The target was a DUF6957 domain-containing protein from an unclassified Pseudomonas.

Target sequence: MEELYAVTDLLYKGGSPMPSRDLTENEAIALAEGTKPHKPWCIVKNWIWVDLEVSLEAQEAIQKTGYSPVMMYAHYVINDSKGRFNRGDWVRSTPLLTFAEQCLFETRNTIYVLTGEGTRKNAKPSTLMKIF

Starting nanobody, numbered sequentially along the chain: EVQLVESGGGLVQTGGSLRLSCTASGSKSPGYANGWYRQVPGTQYELVAGIFFAAYAFYEDSVKGRFTISRDNAKNTLYLQMNSLKPEDTGMYYCAGFSSVDDLASWGQGTQVTVSS

Structure prediction before any mutation:
């Protein structure tokens, strides 16, 4: 139905280009560790910034918890500080807490370092919950 | 490490109700997104209902108005209240939480829901 096409569209089609930083792996590590030296980090490329399509009421409720209604998907993990992912794995983030330095996508448990080119898309939370 | 255990399934007549429970053990981190999924053997899994930050619930169209997802943070338990059950709701029901790192949490063994005519 429409939901199958929504996942395919999210992962593989379109999206607006988003500003990016051209960081080497070592520069990305240094930046993440300089920001919060004890927090796990994950360096990614081919990433998608996903604005969550939720009602205004839901958006306000999410923001009261300290999160933005934003998640990230990346087709390619370069390096994960805790070995949770292998190089080349895909990853889906939890919701955004703080975005800094044009590349530090911080969630509750991880700082994702967004390297290279990325895109920005809209999607429902249900679409993201269907990625397996 | 988190283990998910589903319960509350069973045999019920059309029009009846069931409440499914999903309890997480091990890790103490509350989930920010959780879902109930179902499968009829020989078909693909489908997302039945999800809850995002205990503040935003969403439902597959065929269950809207009949099913209610909720979460009890004190018990670390996710619920699915299923009312006005139909034979087409028959299937194995699984809960899952979103991981911060790579995928949905591990599937549990599931709980069978069978709705008789």
């Amino acid at each position: 139905m429409e939901e199958l096409y929504a996942v395919t569209d999210l992962l593989y089609k379109g999206g607006s280009p988003m500003p990016s930083r051209d960081l080497t792996e070592n520069e990305a590590i240094a930046l993440a560790e300089g920001t919060k030296p004890h927090k796990p980090w994950c360096i990614v490329k081919n990433w998608i910034w996903v604005d969550l399509e939720v009602s205004l009421e839901a958006q306000e409720a999410i923001q009261k918890t300290g999160y933005s209604p934003v998640m990230m998907y990346a087709h390619y993990v370069i390096n994960d500080s805790k070995g949770r992912f292998n190089r080349g794995d895909w990853v889906r983030s939890t919701p955004l807490l703080t975005f800094a330095e044009q590349c530090l996508f911080e969630t509750r448990n991880t700082i994702y370092v967004l390297t290279g080119e990325g895109t920005r898309k809209n999607a429902k939370p249900s679409t993201l919950m269907k990625i397996f | 490490e988190v283990q998910l255990v589903e319960s509350g399934g069973g045999l019920v007549q059309t029009g009846g109700s069931l409440r499914l429970s999903c309890t997480a053990s091990g890790s103490k981190s509350p989930g920010y997104a959780n879902g109930w999924y179902r499968q009829v053997p020989g078909t693909q899994y489908e997302l039945v209902a999800g809850i995002f930050f205990a503040a935003y619930a969403f439902y597959e169209d065929s269950v809207k108005g009949r099913f209610t997802i909720s979460r009890d943070n004190a018990k670390n338990t996710l619920y699915l209240q299923m009312n006005s059950l139909k034979p087409e709701d028959t299937g194995m029901y699984y809960c899952a939480g979103f991981s911060s790192v790579d995928d949905l949490a591990s599937w549990g063994q599931g709980t069978q829901v069978t709705v008789s005519s």

All structures and effects described here were computed, not measured, with each effect drawn from a comparison of predicted interfaces.

The first mutant carried Gly50Glu in CDR2, where the glycine had only grazed target Met129. Predicted affinity fell sharply, and the starting design remained the template. The mutant could not be placed on the target with confidence. A large, charged side chain probably found neither room nor a partner beside the hydrophobic methionine.

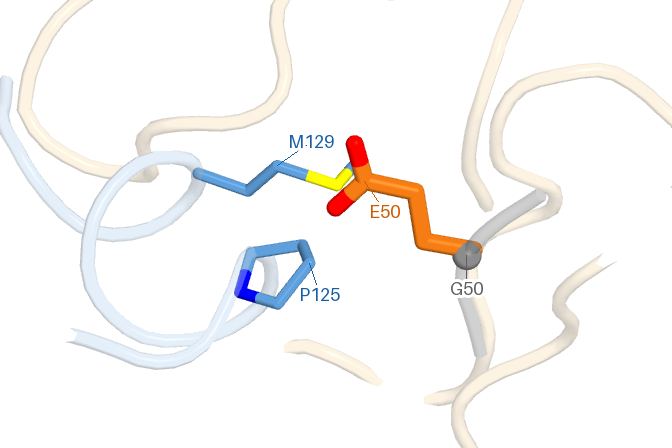
Gly50Glu laid onto the earlier pose near target Pro125 and Met129, with the old side chain in gray, the new one in orange and target residues in blue. These views use one predicted model apiece and draw its polar contacts as dashes; some don't hold up in repeat predictions, and the text doesn't count them.

Ala55Val changed another small CDR2 residue, one in faint contact with Ala61 on a target helix. The substitution was predicted to be helpful, and this mutant became the template. Valine rested properly against Ala61, suggesting that its extra methyl groups closed a small nonpolar gap.

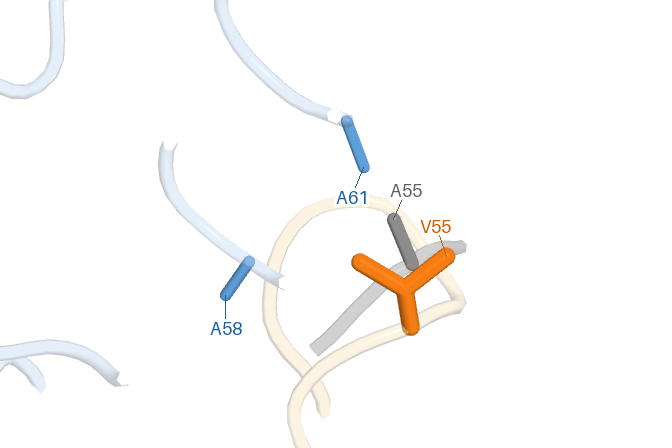
Ala55Val beside target Ala58 and Ala61.

Tyr56Leu in CDR2 came together with Asp102Asn and Asp103Phe in CDR3. Tyr56 had lain against target Val54, Ala58 and Pro125. Asp102 had hydrogen-bonded to target Thr94, Thr107 and Thr110 and touched Tyr112, while Asp103 had met target Phe85 and Val91. The combination was expected to reduce affinity and was dropped. In a shifted pose, Leu56 only skimmed target Ala58 and Ile62, Asn102 had no steady partner, and Phe103 reached target Phe132. Losses in either loop could have been responsible.

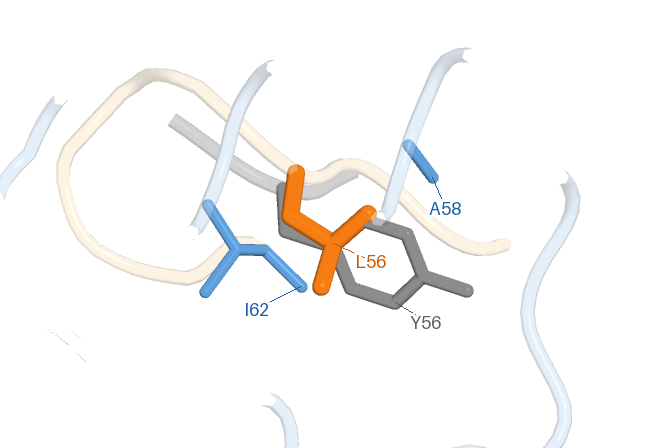
Tyr56Leu near target Ala58 and Ile62, with the old binder laid onto the new pose.

Tyr32Glu replaced a CDR1 ring that had covered target Met71, Thr94 and Pro95. Predicted affinity fell, so the template stood. Glutamate touched target Thr94 and Arg108 but formed no salt bridge, and binder Phe52 and Phe53 both lost target Ile62. Nonpolar contact had apparently been surrendered without a charge pair to repay it.

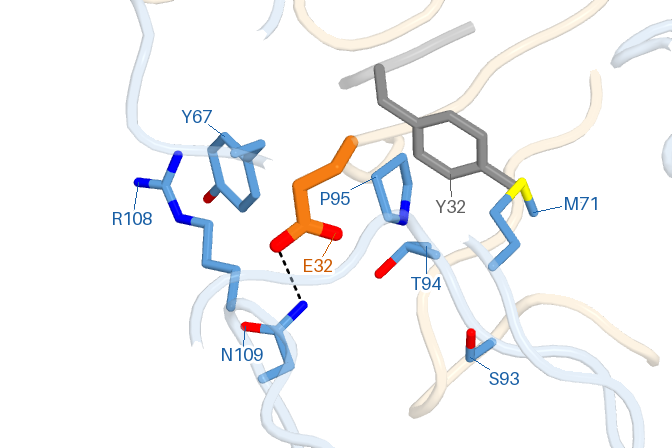
Tyr32Glu among target Tyr67, Met71, Thr94, Pro95 and Arg108.

The next mutant combined Ala33Pro, Tyr56Ile and Asp102Glu. The CDR1 alanine had sat against target Met129, Tyr56 against target Val54, Ala58 and Pro125, and Asp102 among the target threonines. The set was predicted to be very harmful and was discarded. Neither Pro33 nor Glu102 held a steady contact, and Ile56 met target Ala58 and Ile62. Keeping the negative charge at 102 had not preserved its hydrogen bonds, although proline might also have distorted CDR1.

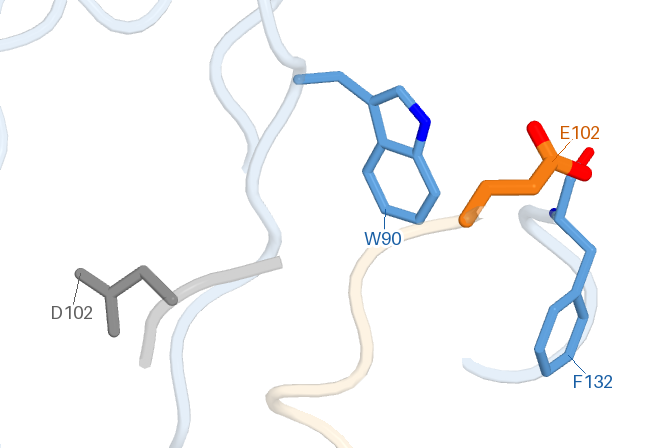
Asp102Glu with target Trp90 and Phe132, the old binder laid onto the new pose.

Tyr32Gln, Phe53Tyr and Phe98Tyr altered an aromatic residue in each CDR. Tyr32 had touched target Met71, Thr94 and Pro95; Phe53, target Ile62, Tyr67 and Pro95; and Phe98, target Arg92 and Met129. Together they lowered predicted affinity, leaving the template in place. The pose moved, Gln32 merely brushed target Arg108, and Tyr98 lay against target Met71, Thr94 and Met129. Both Tyr53 and binder Phe52 lost target Ile62, so added polarity may have loosened the hold on that helix.

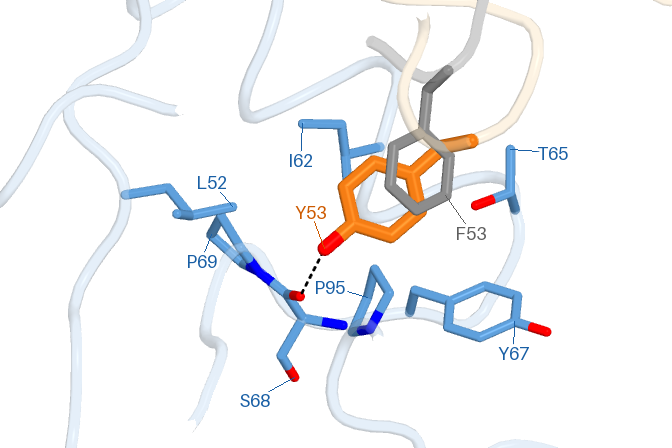
Phe53Tyr near target Ile62, Thr65, Tyr67 and Pro95.

Asn34His, Phe52His, Phe98Tyr and Ser100Asp followed. Asn34 in CDR1 had lightly touched target Met129, and Phe52 in CDR2 had spanned target Leu52, Ile62, Met71, Pro95 and Pro125. In CDR3, Phe98 had met target Arg92 and Met129, and the Ser100 backbone had hydrogen-bonded to target Asn109. This mutant was expected to reduce affinity greatly and was set aside. His34 changed little, and Tyr98 added a hydrogen bond to the target Met129 backbone. However, His52 retained only target Pro125, and Asp100 lost the bond to Asn109. A polar ring in a hydrophobic patch was a plausible cause, though not an isolated one.

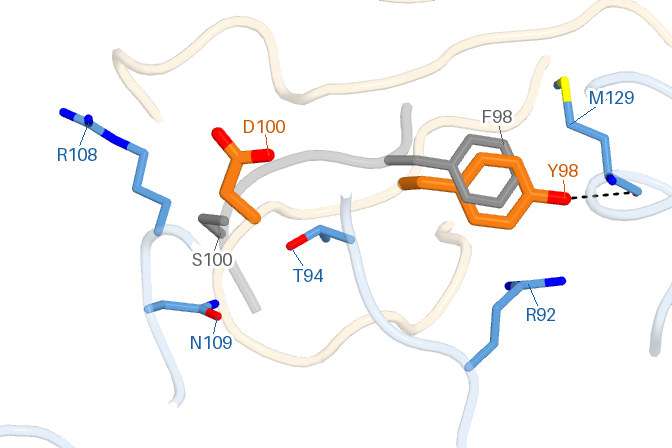
Ser100Asp and Phe98Tyr with target Arg92, Thr94, Arg108, Asn109 and Met129.

Asp102Lys reversed the charge of the CDR3 residue bonded to target Thr94, Thr107 and Thr110. It was predicted to be harmful and was not kept. The binder shifted, and lysine formed a salt bridge with target Asp89. That pairing apparently did not replace what the short carboxylate had offered the threonine hydroxyls.

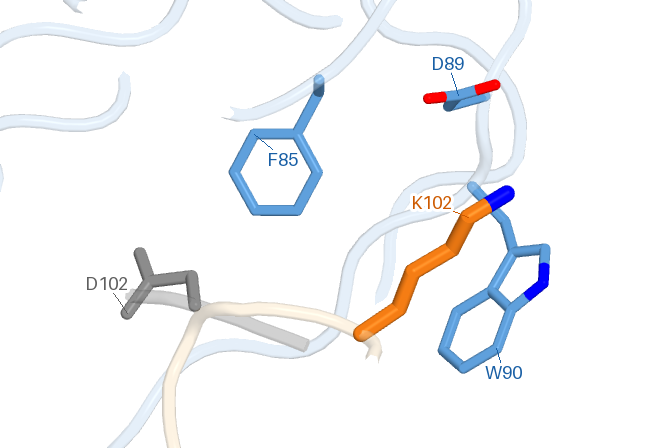
Asp102Lys near target Phe85, Asp89 and Trp90, with the old binder laid onto the new pose.

Another mutant joined Tyr32Lys, Tyr56Met and Phe58Tyr. Tyr32 had covered target Met71, Thr94 and Pro95, and Tyr56 target Val54, Ala58 and Pro125. Phe58 in CDR2 had rested on the target helix bearing Pro125, Ser126 and Met129. Predicted affinity dropped, and the template was retained. In the altered pose, Met56 kept the tyrosine's partners, while Tyr58 hydrogen-bonded to target Lys130 but left Pro125 and Met129. Lys32 sat close to target Arg108, making repulsion one likely contributor.

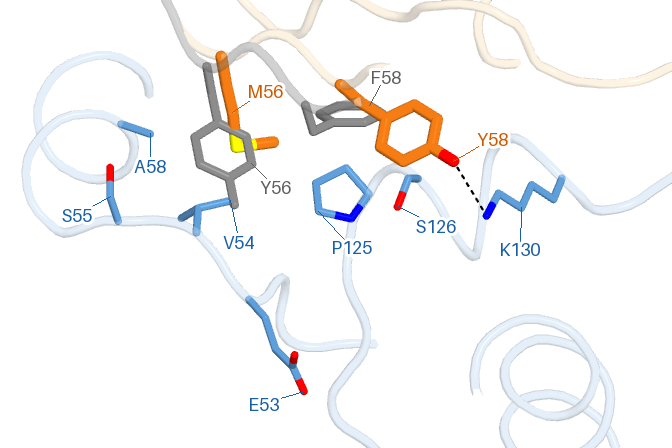
Tyr56Met and Phe58Tyr with target Val54, Ala58, Pro125, Ser126 and Lys130.

Tyr56Ile was then tested alone, removing the ring that linked target Val54, Ala58 and Pro125. It was expected to reduce affinity and was not adopted. Isoleucine reached target Ala58 and Ile62 but neither Val54 nor Pro125, and binder Val55 lost target Ala61. The branched side chain seemed too short to bridge the two target helices.

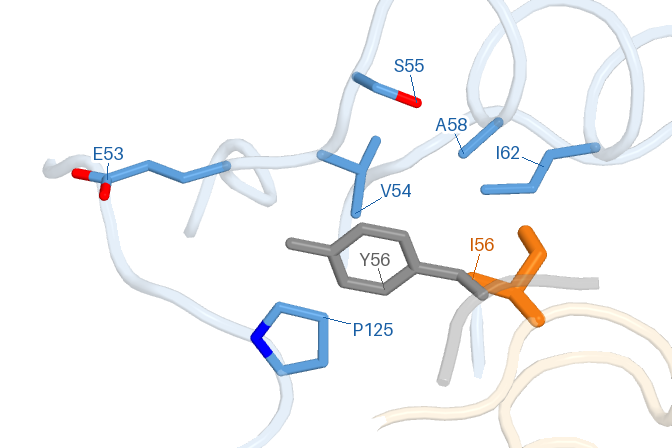
Tyr56Ile among target Val54, Ala58, Ile62 and Pro125.

Phe53Val shrank the CDR2 residue nestled against target Ile62, Tyr67 and Pro95. The prediction marked it as harmful, and the template stayed. Valine kept the same partners, but the pose shifted and binder Tyr32 lost target Thr94 and Pro95. Perhaps so short a side chain could reach its site only at its neighbors' expense.

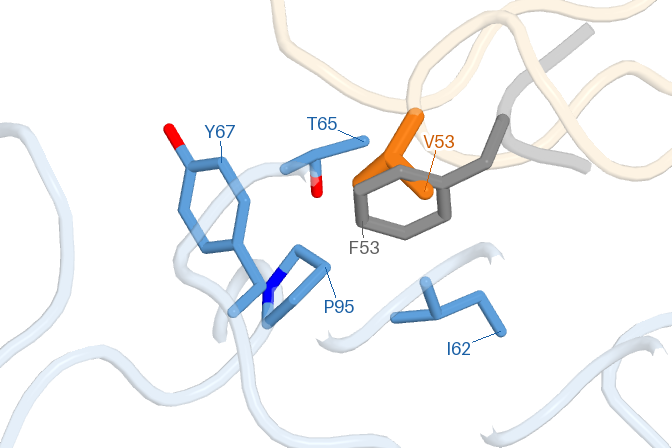
Phe53Val beside target Ile62, Thr65, Tyr67 and Pro95.

Phe98Arg replaced the CDR3 ring lying against target Arg92 and Met129. Predicted affinity fell steeply, and the substitution was rejected. The new arginine sat near target Arg92, so the likely cost was twofold: like charges were brought together, and the methionine lost a hydrophobic partner.

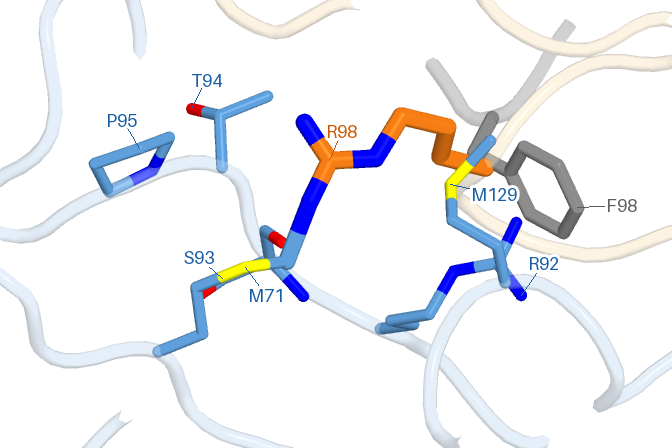
Phe98Arg near target Met71, Arg92, Thr94 and Met129, with the old binder laid onto the new pose.

Ser29Asp, Phe53Leu and Leu104Arg were made together. Ser29 in CDR1 and Leu104 in CDR3 had lacked steady contacts, whereas Phe53 had touched target Ile62, Tyr67 and Pro95. Predicted affinity rose, and all three entered the template. Asp29 formed a salt bridge with target Arg108, Leu53 preserved the ring's contacts, and Arg104 grazed target Arg84. Binder Val55 also gained target Ile62, and binder Ala105 gained target Phe132. The salt bridge was an appealing explanation, but no substitution could be credited separately.

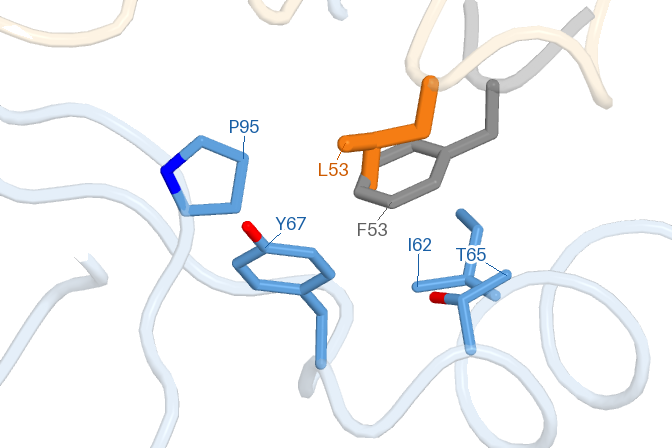
Phe53Leu beside target Ile62, Thr65, Tyr67 and Pro95.

Onto this template went Tyr32Glu, Phe52Leu, Asp103Leu and Ala105Thr. Tyr32 had covered target Met71, Thr94 and Pro95 and hydrogen-bonded to Arg92, and Phe52 had spanned the hydrophobic patch around target Ile62 and Pro95. In CDR3, Asp103 had formed a salt bridge with target Arg92, and Ala105 had touched target Phe132. The set was expected to enhance affinity and was carried forward. Glu32 now made a salt bridge with target Arg108 and a hydrogen bond to Tyr67, while touching Thr94 and Pro95. Binder Leu52 kept only target Pro95, Leu103 lay along target Arg92, and Thr105 had no steady partner. Framework Glu60 also gained a salt bridge with target Lys130. Because Tyr32Glu alone had lowered predicted affinity earlier, its value probably depended on the surrounding residues.

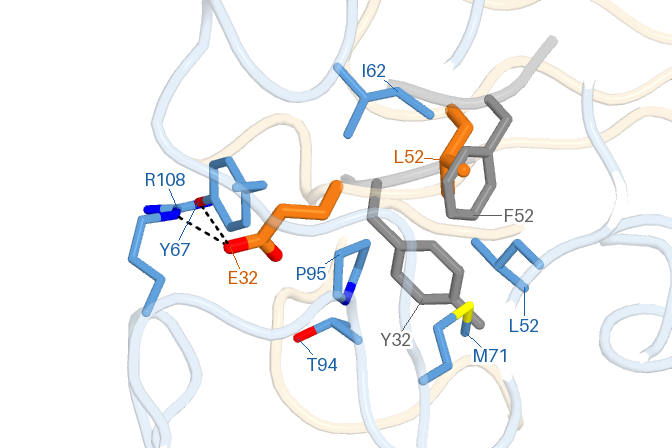
Tyr32Glu and Phe52Leu with target Leu52, Ile62, Tyr67, Pro95 and Arg108.

Gly31Ala in CDR1 was next combined with Leu52Met, Leu53Lys and Phe58His in CDR2. Gly31 had brushed target Arg108, and binder Leu52 had touched target Pro95. Leu53 had met target Ile62, Tyr67 and Pro95, and Phe58 target Pro125, Ser126 and Met129. A large fall in affinity was predicted, so the template held. The pose changed, Ala31 lost contact, and the Asp29 salt bridge broke. Met52 added target Leu52 and Pro125, but Lys53 kept only target Tyr67, and His58 only target Ser126. Polar side chains on these largely nonpolar surfaces probably contributed.

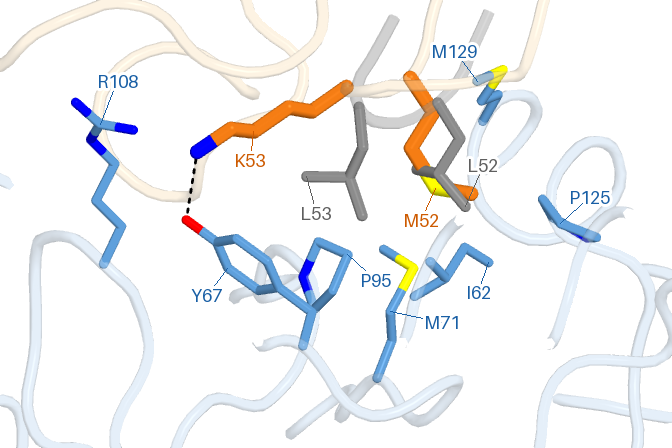
Leu52Met and Leu53Lys among target Ile62, Tyr67, Met71, Pro95 and Pro125.

Gly31Ile enlarged the CDR1 glycine that sat at the edge of target Arg108. It was predicted to be harmful and was left out. Isoleucine found no steady partner, although binder Pro30 and Phe98 gained contacts. The contacts did not explain the result; the loop may have needed glycine's flexibility.

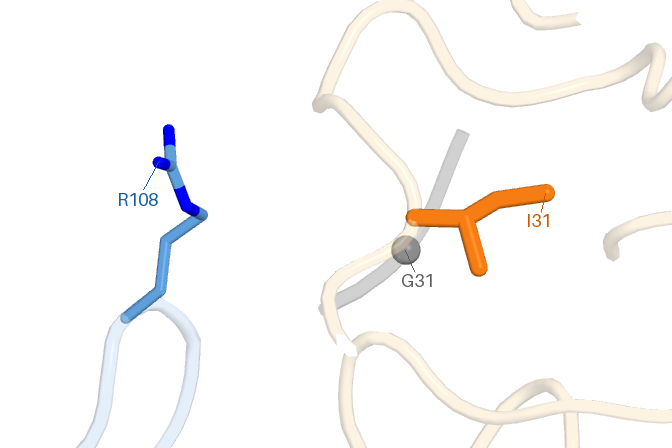
Gly31Ile near target Arg108.

The best design therefore carried Ser29Asp, Tyr32Glu, Phe52Leu, Phe53Leu, Ala55Val, Asp103Leu, Leu104Arg and Ala105Thr. Its interface was modelled with confidence, and its predicted affinity was far above that of the starting nanobody.

Final sequence: EVQLVESGGGLVQTGGSLRLSCTASGSKDPGEANGWYRQVPGTQYELVAGILLAVYAFYEDSVKGRFTISRDNAKNTLYLQMNSLKPEDTGMYYCAGFSSVDLRTSWGQGTQVTVSS

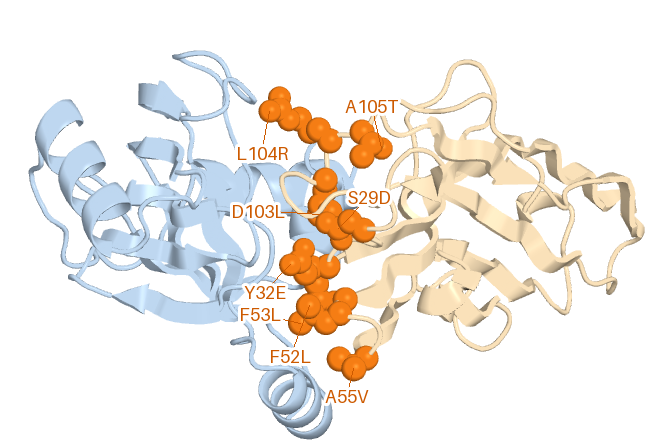
The final complex, with the target in pale blue, the binder in pale orange and side chains that differ from the start as orange spheres.

Overall, the predictions favored a hydrophobic CDR2 flanked by well-placed charges. Valine at binder position 55 suited the target's Ala61 helix, and leucine or phenylalanine at 53 suited target Ile62, Tyr67 and Pro95. Tyr56 bridged target Val54 and Pro125, while binder Phe58 and framework Tyr37, Leu47 and Trp107 covered the stretch from target Pro125 to Phe132. Acidic residues at 29 and, in the right context, 32 paired with target Arg108, and Glu60 paired with target Lys130. Aspartate remained the preferred residue at 102, where it finally formed a salt bridge with target Arg92.

The predictions argued against positive charge near target Arg92 or Arg108, large replacements for binder Gly31 or Gly50, and short branched side chains such as valine at 53 or isoleucine at 56. Polar residues at binder positions 52, 53 and 58 also looked unfavorable, although they were tested only in combinations.